# Substitutions in a minibinder against a Streptomyces primase/polymerase domain protein

A phenylalanine on one of the target's strands marks this site, offering a binder both an aromatic ring and a backbone to pair with. Nearby lie a helix and several arginines. The target is a Streptomyces protein containing a bifunctional DNA primase/polymerase N-terminal domain.

Target sequence: MLRLVDTETGAVVHPRGDHELEVTEWLLRAADHPARARAEWQAMDVALLRCGVSFAAIRVPADIVFAAARSEDRGRVDEYLATALHGGPVFVDRQSGRYYFLVPSSTCATWRVPDTVCLVAGSFLGVPHPSIDSSRYLARSSWCVPPGRPEAVCQADAVAQLVNVGRFRLAAVEETDSD

Starting minibinder, 71 residues: MEELETKVVLFDSKEDAEEFAKKAPSNITAKVEGPDDEGYYNVILTAPVSQGPSSLFQFIIENSTNDFKMR

This is the structural model for those sequences.
Amino acid sequence: MLRLVDTETGAVVHPRGDHELEVTEWLLRAADHPARARAEWQAMDVALLRCGVSFAAIRVPADIVFAAARSEDRGRVDEYLATALHGGPVFVDRQSGRYYFLVPSSTCATWRVPDTVCLVAGSFLGVPHPSIDSSRYLARSSWCVPPGRPEAVCQADAVAQLVNVGRFRLAAVEETDSD
Amino acid sequence: MEELETKVVLFDSKEDAEEFAKKAPSNITAKVEGPDDEGYYNVILTAPVSQGPSSLFQFIIENSTNDFKMR
């Protein structure tokens, strides 16, 4: 096993993108113009991909995710998501306050969870490059849990459970505030 | 001869479509039409084709949500 050392800190660095090239190529299968999508990642950190080709996406408002995690701290939320999704991929767009859970492309046919949107064919999504995570504080979008391998998607049931916990907790807060 | 590209972005409300179209910079032509048969207001964006990132995509993500419908 080879170890990498960060020359600035002396710390052992574990390569996180062992499959990064393969994940990148998998994501590009959803691009109308792969070369343009690569240029978009270079220039804007976000590339235009179609939903309904290789994956669908569940869009969830951040307040539901924060309620589910009982935190708004990036690190705590990301850790909660990684655990709840068993490593399934999710990214956040901070400008719009929305979380996007990658799920099987067939998911939307049966998805019926309130306060969410399942993005089907005909929808386009700005997807951050797999190397962009929450340490990129100024990035508009970043992976909370990056895809660990090509074709990695969340289990739809895990996303539904997370959303329903968040919806329940958010509703409980509203009842308390009304008092 | 400049090549042009066109994207049609769909909005649920006329107000949102018009507000979005007003933000178009001088290199992007934006026209609001609708509602169509499905009830959407179409914002038709036209700009010169670039060799790099789509100027239309850049405008869309900077001035609307990170997910959107197109024709």
């Amino acid at each position: 096993m080879l170890r990498l050392v960060d020359t600035e800190t002396g710390a052992v660095v574990h390569p996180r993108g062992d499959h990064e090239l393969e994940v990148t190529e998998w994501l590009l299968r959803a691009a109308d113009h792969p070369a343009r999508a690569r240029a978009e990642w270079q220039a804007m950190d976000v590339a235009l991909l179609r939903c309904g080709v290789s994956f669908a996406a569940i869009r969830v408002p951040a307040d539901i995710v924060f309620a589910a995690a009982r935190s708004e701290d990036r690190g705590r939320v990301d850790e909660y998501l990684a655990t709840a999704l068993h490593g399934g991929p999710v990214f956040v767009d901070r400008q719009s306050g929305r979380y996007y859970f990658l799920v099987p492309s067939s998911t939307c046919a049966t998805w019926r969870v309130p306060d969410t949107v399942c993005l089907v064919a005909g929808s386009f999504l700005g997807v951050p490059h797999p190397s962009i995570d929450s340490s990129r504080y100024l990035a508009r979008s970043s992976w909370c849990v990056p895809p660990g391998r090509p074709e990695a998607v969340c289990q739809a049931d895990a996303v539904a459970q997370l959303v329903n916990v968040g919806r329940f907790r958010l509703a409980a807060v509203e009842e308390t505030d009304s008092d | 001869m400049e090549e042009l590209e066109t994207k049609v972005v769909l909005f649920d409300s006329k107000e949102d479509a018009e507000e979005f179209a007003k933000k178009a910079p001088s290199n992007i032509t934006a026209k609001v039409e609708g509602p169509d048969d499905e009830g959407y207001y179409n914002v038709i964006l036209t700009a010169p084709v670039s060799q790099g990132p789509s100027s239309l995509f850049q405008f869309i993500i900077e001035n609307s949500t990170n997910d959107f419908k197109m024709r």

All structures here are computed, and each substitution's effect is inferred from the predicted interface rather than measured. Every step modifies the baseline, meaning the best binder so far.

## Step 1: I to S at position 61

Against the baseline, the predicted binding outcome for I to S at position 61 is a loss. I61, in the binder's second helix, hydrogen-bonds through its backbone to target R140. Serine only grazes target Q95 and R140, and other contacts shift around it. It may be too small to hold this part of the helix against the target, and isoleucine stays.

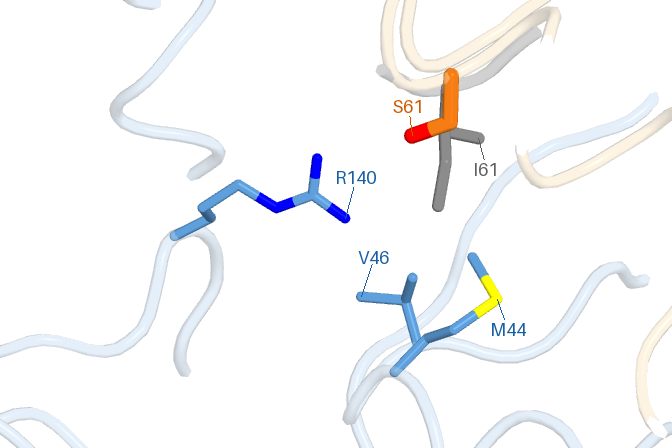
I to S at position 61, with the old side chain gray, the new one orange, and target M44, V46 and R140 blue. In every panel, a dashed line is a polar contact in that particular model; the discussion ignores those that don't recur across predictions.

## Step 2: I to Y at position 61

Relative to the baseline, I to Y at position 61 raises predicted affinity. Tyrosine keeps the backbone bond to target R140, adds packing against M44, V46 and R140, and hydrogen-bonds to S141. A ring with a polar tip seems well suited to this partly nonpolar, partly polar patch. Although binder E62 loses its bond to target Q95, and binder D67 its packing against target R59, Y61 is carried forward.

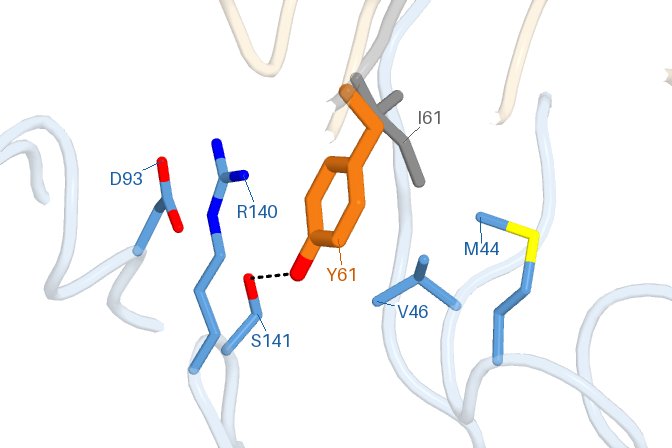
I to Y at position 61, among target M44, V46, R140 and S141.

## Step 3: Y to S at position 61 and M to W at position 70

With Y to S at position 61 and M to W at position 70, the binder is predicted to grip far less tightly. S61 hydrogen-bonds to target Q95 and R140 but gives up tyrosine's packing and its bond to S141. W70 retains methionine's contacts with target F124 and G122 and adds R50. The missing ring is a plausible cause, though the two effects are not separated. Neither substitution is kept.

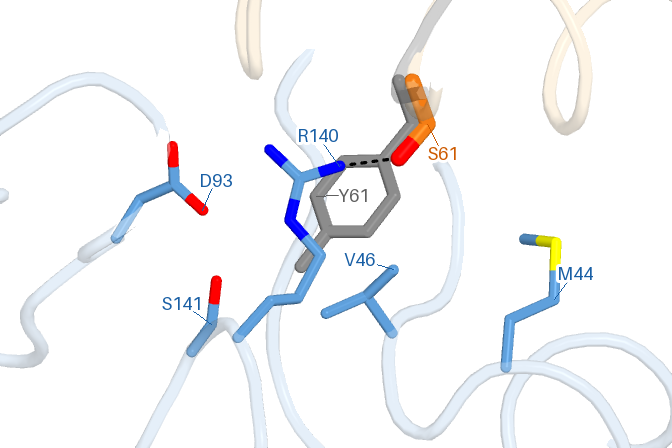
Y to S at position 61, with target M44, V46, R140 and S141.

## Step 4: V to E at position 49

After V to E at position 49, binding is expected to stay level with the baseline. This loop valine only brushes target R36, whereas glutamate forms a salt bridge with it. Pairing charges means stripping some water from both, a cost that may cancel the benefit here. Valine stays.

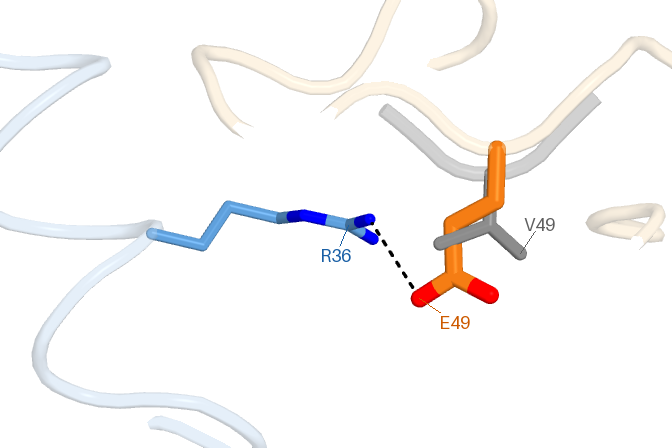
V to E at position 49, beside target R36.

## Step 5: F to W at position 57 and S to G at position 64

The variant with F to W at position 57 and S to G at position 64 is predicted to bind more avidly than the baseline. In the second helix, W57 preserves phenylalanine's packing against target E40, M44, L48 and G126. It trades packing against V46 and A47 for a hydrogen bond to the V46 backbone, which an indole NH can donate. In the loop, S64 has no lasting contact, while G64 skims target Q95, S96 and R140. Both substitutions are carried forward, and neither can take sole credit.

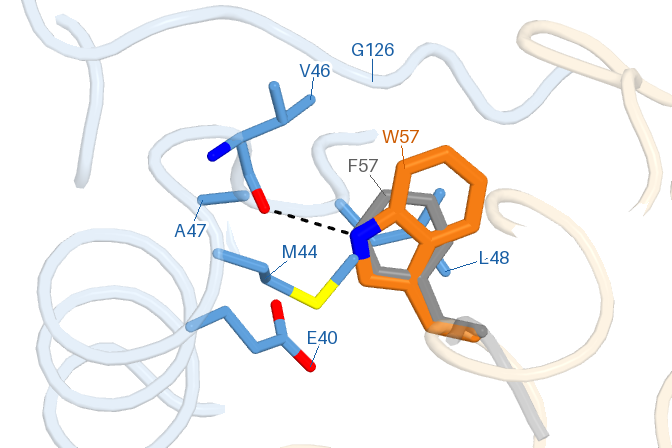
F to W at position 57, among target E40, M44, V46, L48 and G126.

## Step 6: F to L at position 11

For F to L at position 11, the computed binding outcome is a wash. Neither residue, on the binder's first strand, makes a lasting contact with the target, which fits the result. The baseline keeps phenylalanine.

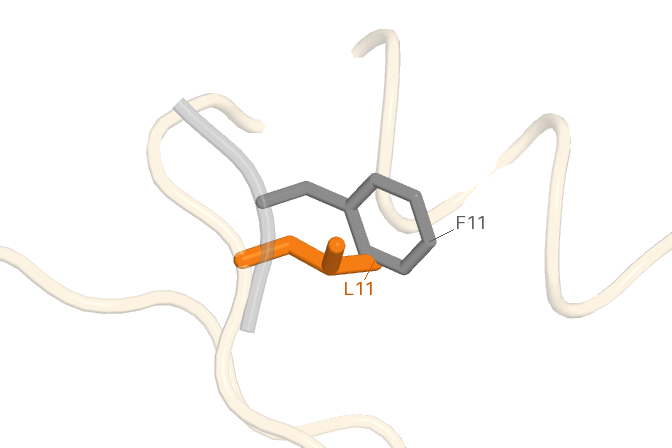
F to L at position 11, with no target residue near enough to draw.

## Step 7: T to V at position 65

Compared with the baseline, T to V at position 65 raises modelled affinity. Both loop residues merely graze target R140, so the contacts do not explain the gain. Replacing a hydroxyl with a methyl might influence how the loop settles. V65 joins the baseline.

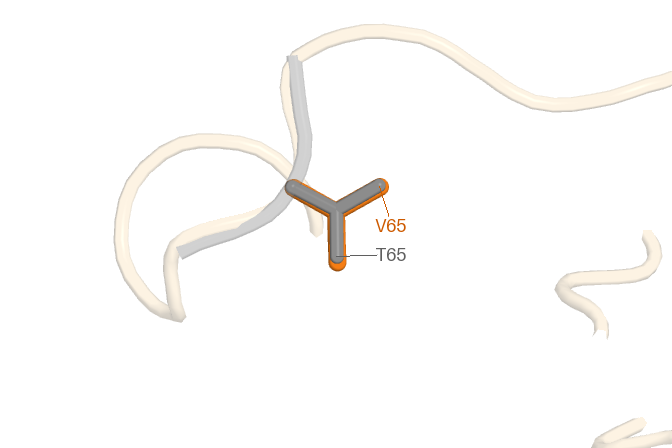
T to V at position 65, with no target residue in drawing range.

## Step 8: S to T at position 13

The binder with S to T at position 13 is predicted to grip about as tightly as the baseline. This loop position has no steady contact in either form. Elsewhere, binder M70 stops packing against target R50 and G122 at no evident cost. Serine stays.

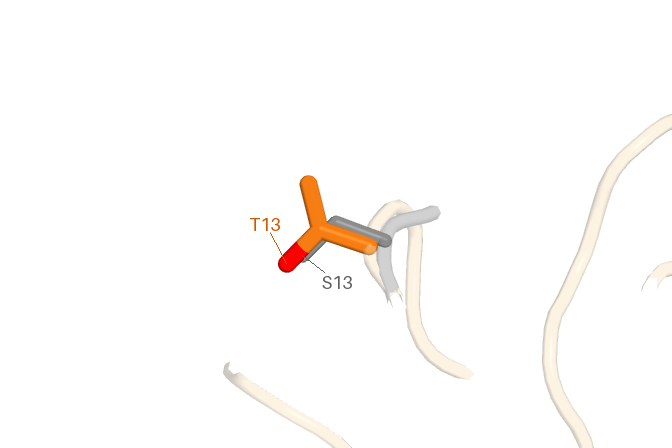
S to T at position 13, with no target residue close enough to show.

## Step 9: W to R at position 57

With W to R at position 57, binding is expected to fall far below the baseline. Arginine forms a salt bridge with target E40 and still meets L48, but loses M44, G126 and the V46 backbone bond. It also brings a positive charge near target R36. Binder K7, S54 and D67 lose contacts too. Lost packing and charge repulsion probably outweigh the new bridge, and tryptophan stays.

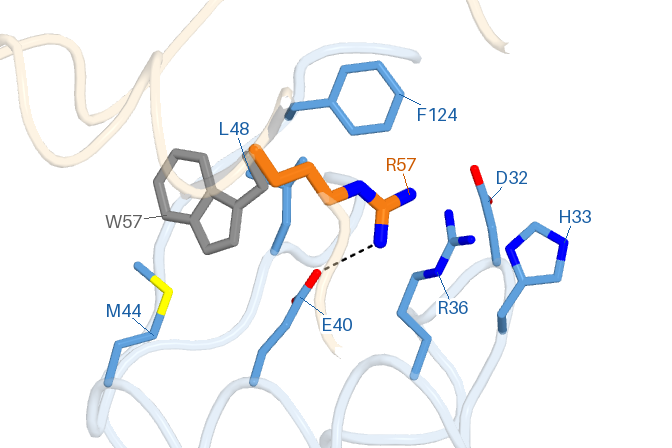
W to R at position 57, near target R36, E40, M44 and L48.

## Step 10: F to L at position 11 and P to M at position 53

The variant with F to L at position 11 and P to M at position 53 is predicted to bind less avidly. L11 remains off the interface, while M53 extends proline's packing against target A39 and E40 to A43 and M44. Because L11 alone is neutral in step 6, suspicion falls on methionine. Its added contacts do not explain a loss, but proline's rigidity may help shape this loop. Both substitutions are dropped.

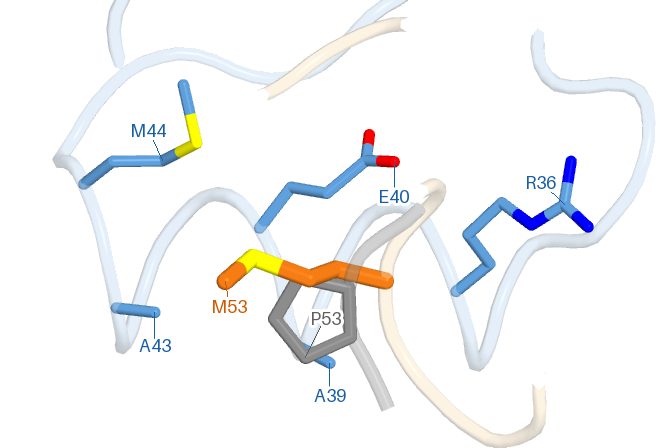
P to M at position 53, alongside target A39, E40, A43 and M44.

## Step 11: W to Y at position 57

The predicted binding outcome for W to Y at position 57 is a loss. Tyrosine packs against the same target residues as the earlier phenylalanine and likewise lacks the bond to the V46 backbone. This suggests that tryptophan's size or NH placement offers something the smaller ring cannot. W57 remains.

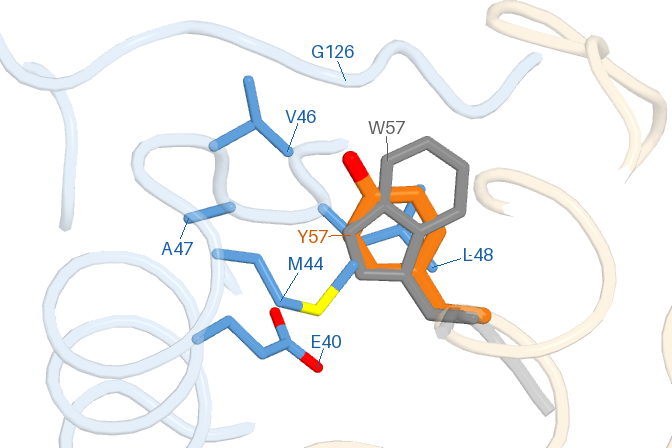
W to Y at position 57, among target E40, M44, V46, A47 and L48.

## Step 12: Y to Q at position 61

Set against the baseline, Y to Q at position 61 lowers predicted affinity. Glutamine retains the contacts with target M44 and R140 but loses V46 and S141. A flexible amide apparently covers this patch less well than the ring and its hydroxyl. Y61 remains.

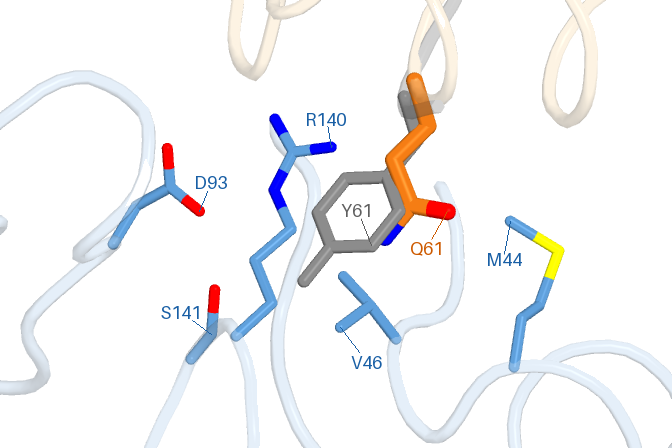
Y to Q at position 61, with target M44, V46, R140 and S141.

## Step 13: D to L at position 67

With D to L at position 67, the modelled binder grips far less tightly. D67, on its fourth strand, forms salt bridges with target R59 and R98 and a hydrogen bond with Y100. Leucine still packs against R59 and L119 but makes none of those polar links. This positively charged spot appears to need a negative partner, and aspartate stays.

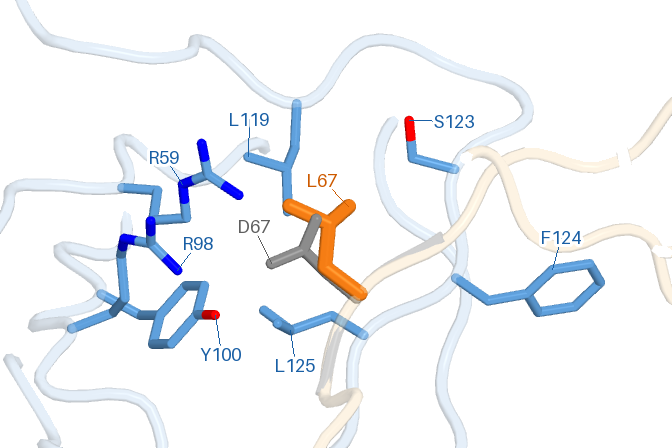
D to L at position 67, among target R59, R98, Y100 and L119.

## Step 14: K to L at position 7

After K to L at position 7, binding is expected to decrease. K7, on the first strand, lies against target F124, while leucine finds no steady partner, perhaps for lack of reach. Binder D12 gains a salt bridge with target R98, but binder E5 and P53 lose their contacts with the target helix, suggesting a shifted pose. Lysine stays.

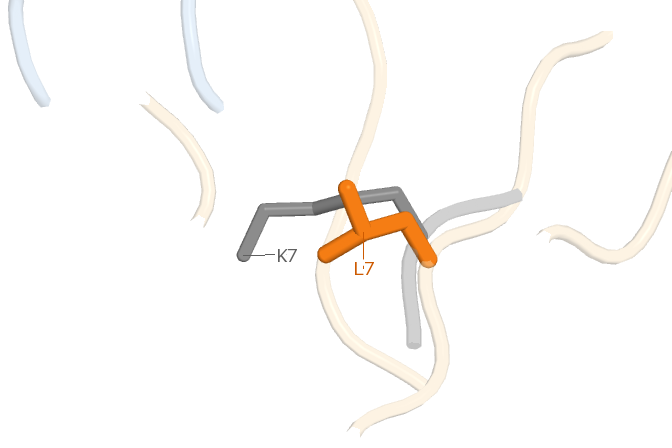
K to L at position 7, with the old binder laid onto the new pose and no target residue near enough to draw.

## Step 15: V to W at position 49 and S to I at position 54

The variant with V to W at position 49 and S to I at position 54 is predicted to bind less avidly. W49 turns a glancing contact into packing against target H33 and R36. I54 rests against target E40, losing serine's backbone bond to it and its packing against R36. Binder P53 also loses its packing, and M70 its bond to target G122. Either substitution could be responsible, and neither is kept.

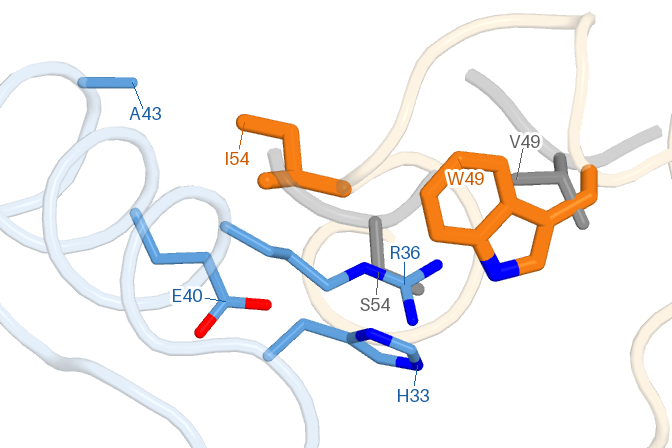
S to I at position 54 and V to W at position 49, near target H33, R36, E40 and A43.

## Step 16: V to W at position 65

For V to W at position 65, the computed binding outcome is a loss. Tryptophan, like valine and threonine, only brushes target R140, so the contacts again give no explanation. Its bulk may fit the loop poorly. Valine stays.

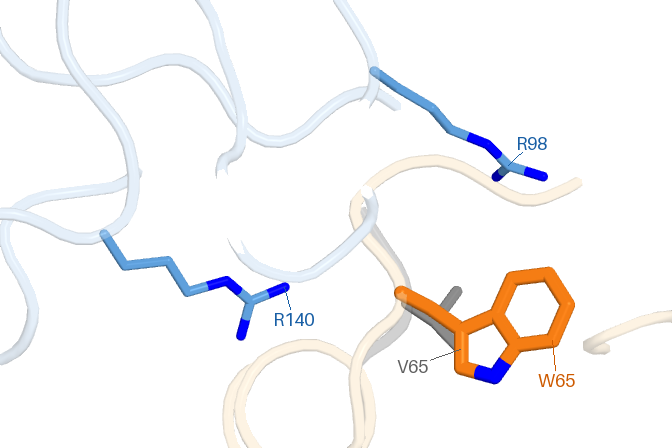
V to W at position 65, near target R98 and R140.

## The resulting design

The best design is the baseline from step 7, carrying W57, Y61, G64 and V65. Its interface is confidently modelled, and it is predicted to bind far better than the starting design.

Final sequence: MEELETKVVLFDSKEDAEEFAKKAPSNITAKVEGPDDEGYYNVILTAPVSQGPSSLWQFIYENGVNDFKMR

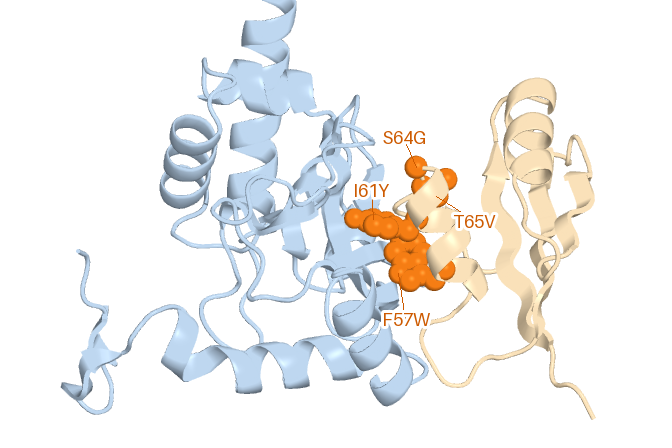
The whole final complex, with the target pale blue, the binder pale orange and the side chains that differ from the start as orange spheres.

## What this target wants from a binder

The predictions favor two helix aromatics that both pack and hydrogen-bond: W57, reaching the backbone of target V46, and Y61, spanning target M44, V46, R140 and S141. They also favor a negative charge at position 67, facing target R59 and R98. Around it, binder N66, F68 and M70 pair backbones with target G126, F124 and G122, although no step tests these three individually.

At the margins, the predictions favor a long lysine at position 7, valine at 65 and probably proline at 53. G64 is supported only together with W57. They argue against serine or glutamine at 61, arginine or tyrosine at 57, leucine at 67 and tryptophan at 65. New contacts alone are a poor guide, since those added at positions 49 and 53 come with no predicted gain.